User: A phenylalanine is the only aromatic residue at this site on the Rap1a immunity protein domain-containing protein from Bosea sp. BK604. What suits a 74-residue minibinder to the surface around it?

Target: MRRWLALAGFVAVMVTATSARAEMAAKLWLERYDAAGDGKPVYEIQIRSIENGISWVQASLKTEKTICPPGNLVLQDKQIVSILREASRRNPDIADAPLGAALFYSLRGVFPCDKR

Starting binder: DKEKDKEIKKLFEEYKEKLEKEKGGKLSDDDDLDLDKAKDDNGNTIYYLWLNEGIIYRLTEDEAIEKLKELLKQ

Here is the predicted structure of the unmutated complex.
Amino acid sequence: MRRWLALAGFVAVMVTATSARAEMAAKLWLERYDAAGDGKPVYEIQIRSIENGISWVQASLKTEKTICPPGNLVLQDKQIVSILREASRRNPDIADAPLGAALFYSLRGVFPCDKR
Amino acid sequence: DKEKDKEIKKLFEEYKEKLEKEKGGKLSDDDDLDLDKAKDDNGNTIYYLWLNEGIIYRLTEDEAIEKLKELLKQ
């Protein structure tokens, strides 16, 4: 009886914890963004923050960076969303990836480094 | 090339007007339609054509002319 109660309690906590902490897939994020109405700015802040983090890491890599946006191009929040949407439409593996990974691959696809 | 840049911008404005006719009103901030001119790492001119539904094309000058003409024919 104690084993059943402990196992049931452990499973419930694990499910709740993973749901609360799991980064959603790009496809689900896009669906929620499209449905968000006046809540869209919250999603835009999130994806902008992820893009900023990716850009910071890329700048630190110098010659090893793999994402090379033109220096004169300033992305609007909705353009960051479009980058994610286009990549997700073309590649189901990106659509199913966690948001941060999906955005990284999406940015790499749109802004390739010509030299490698 | 100044002449190709002028043509590309003209074709883009024509496409924008075409969409406004089909929609029955002006495009808004909610529309994704945009055109950005940029340079790649080698200094070549490239264009980013942003379309609705998240569609993005990364185009050379000649590709931008051909893509915009294709869109205008639809």

Reply: Every structure and outcome here is a computed prediction, with no binding measurements behind it. All mutations are in the binder, and each design is compared with its parent, the best one so far.

User: How does Y to Q at position 48 fare against the parent?

Reply: It is predicted to fare worse. This second-strand position loses an aromatic ring, but neither design has a reliable placement on the target, so contacts offer no explanation.

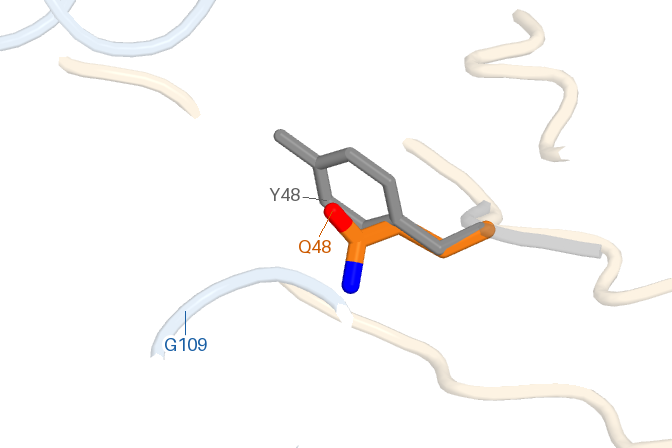
Y to Q at position 48 near target G109, with the old binder overlaid on the new pose, the old side chain gray, the new orange and the target blue. Only one of the repeated predictions is pictured each time, with dashes for its possible hydrogen bonds; the text goes by what most predictions agree on, which may be fewer bonds.

User: Is D to W at position 36, with W to I at position 50, an upgrade or a downgrade?

Reply: A predicted downgrade. The first strand gains a tryptophan and the second loses one, while the docking stays uncertain.

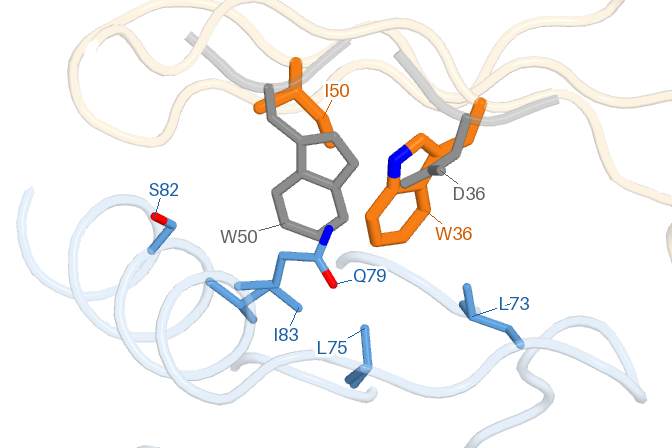
D to W at position 36 and W to I at position 50, with target L73, L75, Q79 and I83.

User: With A to L at position 38, does the binder become less sticky?

Reply: Yes, less sticky in the model. The first strand carries a larger hydrophobic group, still without a trustworthy interface.

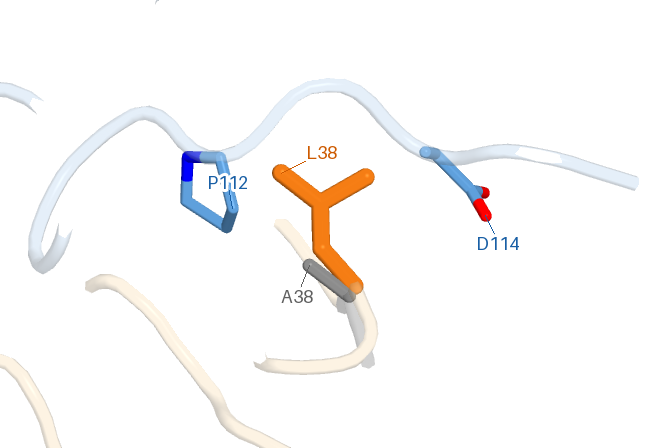
A to L at position 38, overlaid near target P112 and D114.

User: Would it bind better or worse after D to Y at position 32 and D to V at position 34?

Reply: Worse, as computed. Removing these acids from a loop and the first strand leaves the placement unresolved.

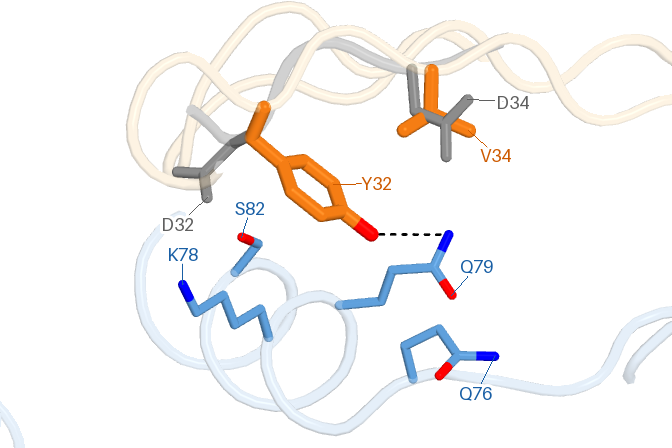
D to Y at position 32 and D to V at position 34, with target Q76, K78, Q79 and S82.

User: With D to Y at position 36 and D to R at position 41, is binding tightened or loosened?

Reply: Loosened, by the prediction. The first strand gains a ring and a loop charge reverses, with no dependable contacts to interpret.

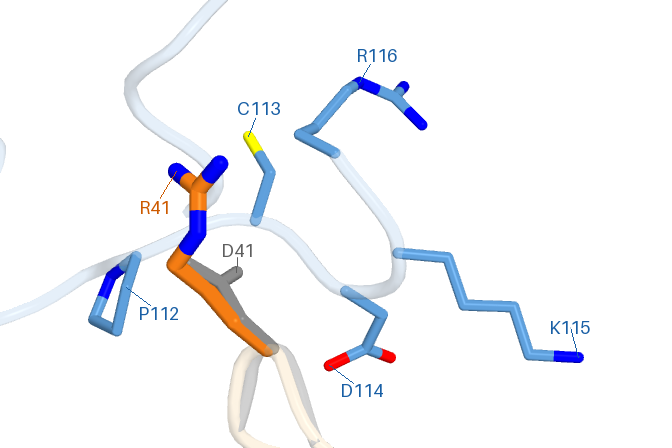
D to R at position 41, overlaid near target P112 through R116.

User: How does Y to L at position 57 fare?

Reply: Worse in the model. The third strand trades a ring for a branched side chain, and the binder's position remains unclear.

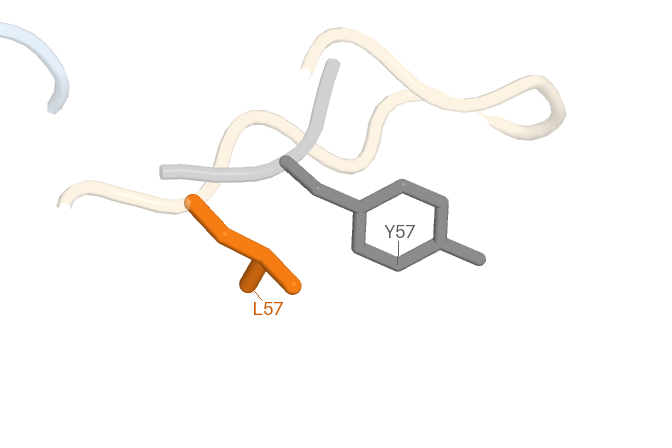
Y to L at position 57, with no target residue close enough to show.

User: Is E to K at position 7 an upgrade or a downgrade?

Reply: Neither; a predicted sideways move. Reversing this first-helix charge leaves the docking unsettled, and the mutation is dropped.

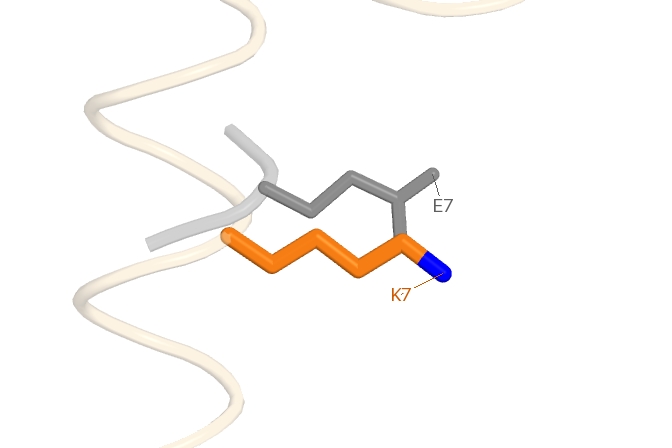
E to K at position 7, with no target residue nearby.

User: Do Y to W at position 48 and E to D at position 53 make it less sticky?

Reply: Yes, it is expected to be less sticky. A larger second-strand ring and a shorter loop acid yield no credible pose.

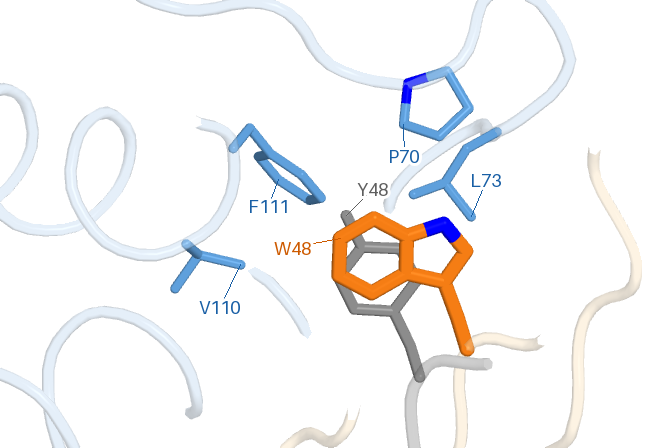
Y to W at position 48, with target P70, L73, V110 and F111.

User: Would it bind better or worse after E to Y at position 53 and I to M at position 56?

Reply: Worse, the model suggests. These loop and third-strand mutations give no reliable contacts, and the starting binder remains the parent.

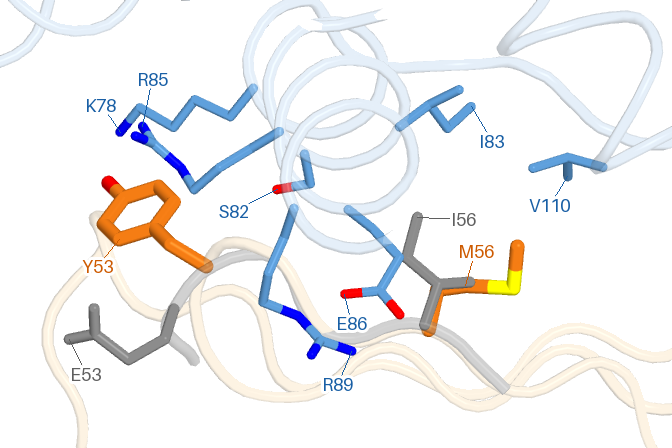
E to Y at position 53 and I to M at position 56, near target S82, I83, E86 and R89.

User: With I to Y at position 55, is binding tightened or loosened?

Reply: Greatly tightened, by the prediction. The previously unplaced binder now docks, with Y55 on its third strand lying against target R89. A flat aromatic ring suits arginine's flat, positively charged end, plausibly offering something isoleucine cannot. This design becomes the parent.

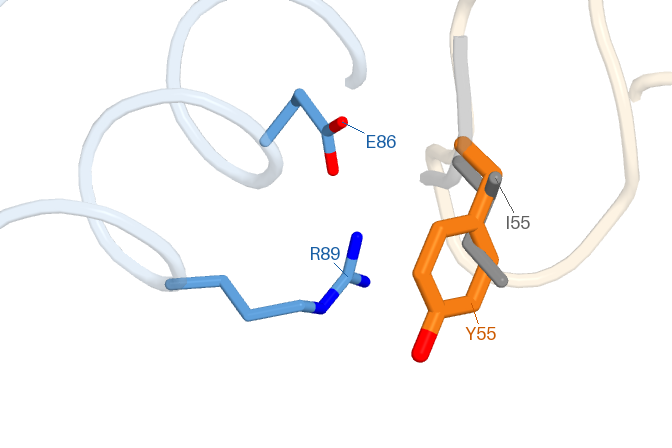
I to Y at position 55, with target E86 and R89.

User: How does K to D at position 2, with K to P at position 37, fare?

Reply: About equally, as modelled. Position 2, in the first helix, has no lasting target contact either way. First-strand position 37 keeps its backbone hydrogen bond to target N72, which apparently needs no lysine. Binder D41 gains a hydrogen bond to the backbone of target D114, without evident benefit. Neither mutation is kept.

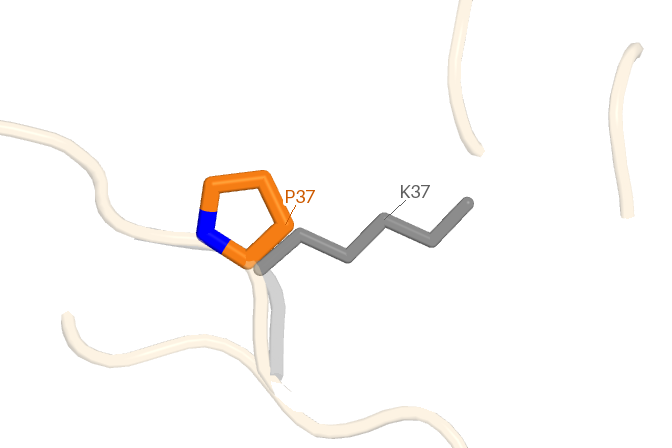
K to P at position 37, with no target residue drawn.

User: Is K to L at position 39, with Y to Q at position 55, an upgrade or a downgrade?

Reply: A large predicted downgrade. In the parent, first-strand K39 grazes target P70 and N72, while Y55 rests on target R89; now the reliable docking disappears. Losing the ring is a plausible cause, though the mutations are not separated.

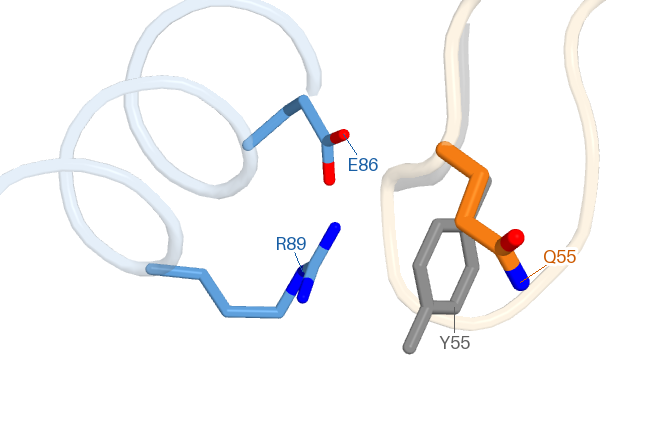
Y to Q at position 55, with target E86 and R89.

User: Do K to D at position 2 and D to T at position 32 make it less sticky?

Reply: No, it is predicted to become much stickier. Position 2 still has no stable contact, and the binder's loop residue T32 only brushes target K78 and S82, as D32 does. The contacts do not explain the gain, and neither mutation can take sole credit. Both carry forward.

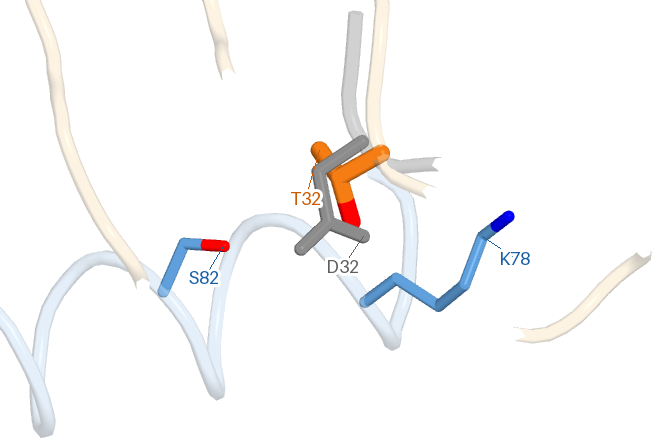
D to T at position 32, with target K78 and S82.

User: Would it bind better or worse after Y to K at position 55 and I to L at position 56?

Reply: Far worse, as computed. Binder K55 only skims target E86 and R89, perhaps because a like charge replaces the ring beside the arginine. Position 56 keeps target I83 but trades S82 for V110. New packing by binder Y48, W50 and R58, on target V110, S82 and P112 respectively, does not compensate.

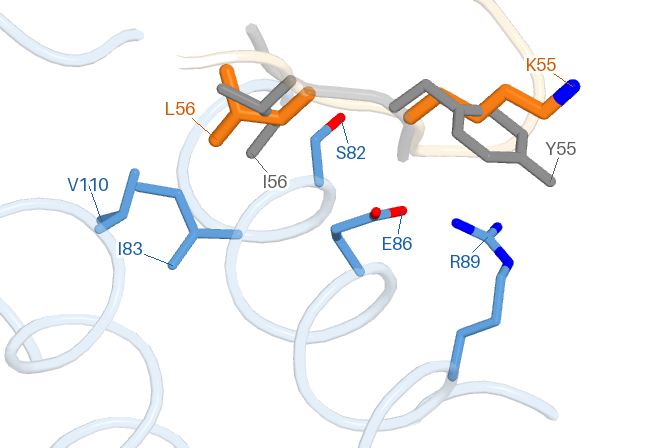
Y to K at position 55 and I to L at position 56, with target S82, I83, R89 and V110.

User: With A to L at position 38 in this parent, is binding tightened or loosened?

Reply: Greatly loosened in the model. Binder A38 sits against target P70, and leucine also reaches N72 and L73. Although binder W50 gains target S82, binder D36 loses its packing on target L73, and binder Y48 loses target P70. The extra bulk probably displaces its neighbours.

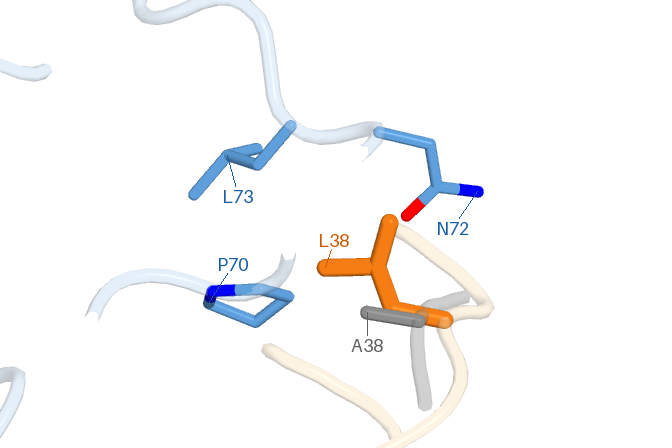
A to L at position 38, with target P70, N72 and L73.

User: How does L to Y at position 27, with D to F at position 34, fare?

Reply: Far worse, by the prediction. The parent's loop residue L27 makes no consistent contact, and its D34 lightly touches target Q76 and Q79. With both rings added, the docking becomes unreliable. Phenylalanine may suit that polar patch poorly, but either mutation could be responsible.

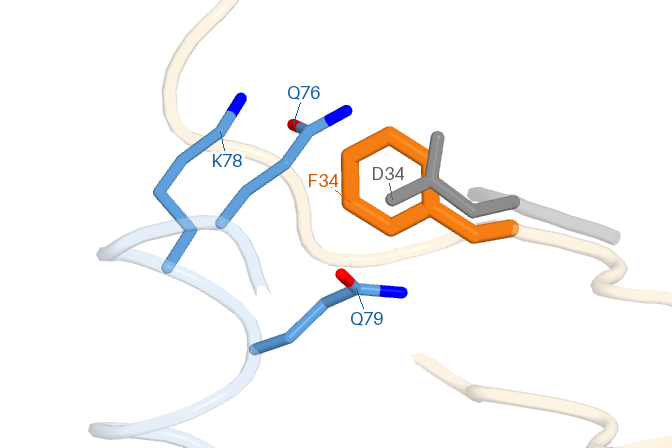
D to F at position 34, with target Q76, K78 and Q79.

User: Is D to E at position 34, with E to N at position 53, an upgrade or a downgrade?

Reply: A steep predicted downgrade. Binder E34 grazes target K78 as well as Q76 and Q79, while position 53 loses its backbone hydrogen bond to target R89. That loss may outweigh new packing by binder T32 and Y48 on target K78 and V110 respectively, though neither mutation is isolated.

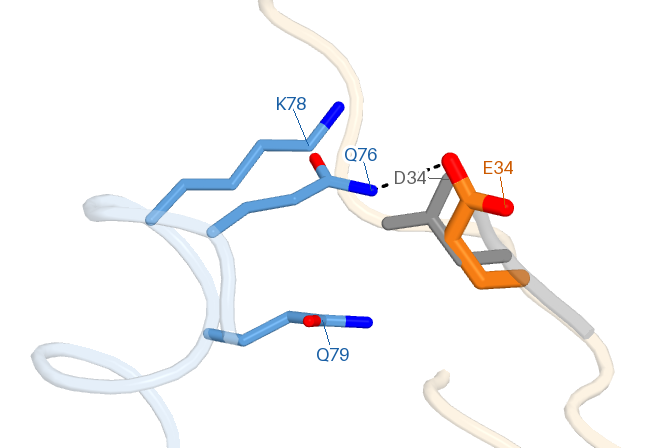
D to E at position 34, with target Q76, K78 and Q79.

User: Do K to D at position 39 and Y to F at position 48 make it less sticky?

Reply: No, it is expected to be stickier. Position 39 now brushes target N72 as well as P70. Binder F48 nestles against target P70, L73 and F111, just as tyrosine does. That nonpolar patch may prefer a ring without a hydroxyl, but the charge reversal could also contribute. Both join the parent.

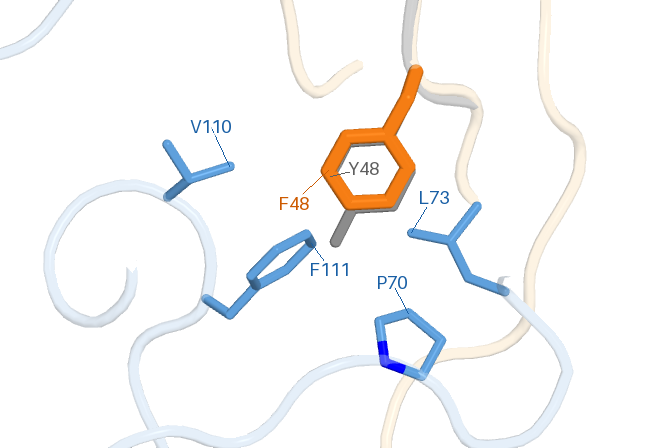
Y to F at position 48, with target P70, L73, V110 and F111.

User: Would it bind better or worse after Y to E at position 55?

Reply: Far worse, the model says. Packing against target R89 gives way to glancing contact with it and E86, and binder G54 loses its backbone hydrogen bond to that arginine. Binder W50 and I56 gain target S82 and E86 respectively, to no avail. This single mutation suggests that the ring matters more here than an opposite charge.

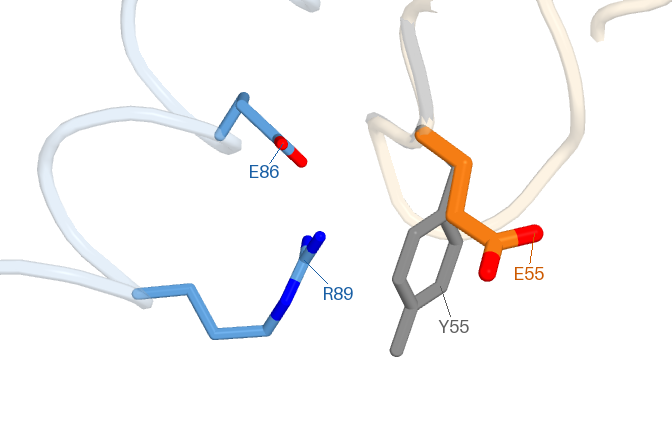
Y to E at position 55, with target E86 and R89.

User: Which design comes out best overall?

Reply: The one combining K to D at position 2, D to T at position 32, K to D at position 39, Y to F at position 48 and I to Y at position 55. It is predicted to bind far better than the start, with a confidently modelled interface.

Its sequence: DDEKDKEIKKLFEEYKEKLEKEKGGKLSDDDTLDLDKADDDNGNTIYFLWLNEGYIYRLTEDEAIEKLKELLKQ

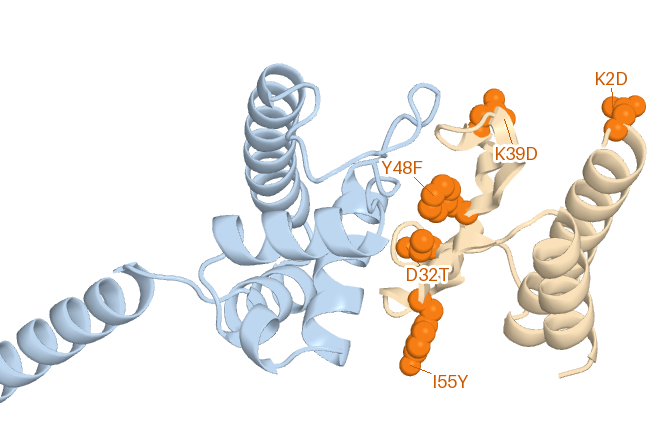
The final complex, with the target pale blue, the binder pale orange and the mutated side chains as orange spheres.

User: What does this target want from a binder?

Reply: The predictions favor tyrosine at binder position 55 against target R89, supported by backbone hydrogen bonds from binder E53 and G54. They also favor a hydrophobic centre: binder F48 on target P70, L73 and F111, binder W50 on target L75, Q79 and I83, binder I56 on target S82 and I83, and a small alanine at binder position 38 against target P70.

Polar contacts surround that centre. Binder D36 lies on target L73 and hydrogen bonds to Q79, binder D30 forms a salt bridge with target K40, and binder D29 and D31 make backbone hydrogen bonds to target K78. Binder D41 remains near target D114, a possible repulsion.

The predictions argue against replacing the ring at position 55 or adding bulk at position 38 and, less certainly, against disturbing positions 34 and 53. In these models, extra contacts elsewhere do not make up for disrupting the fit around target R89 and P70.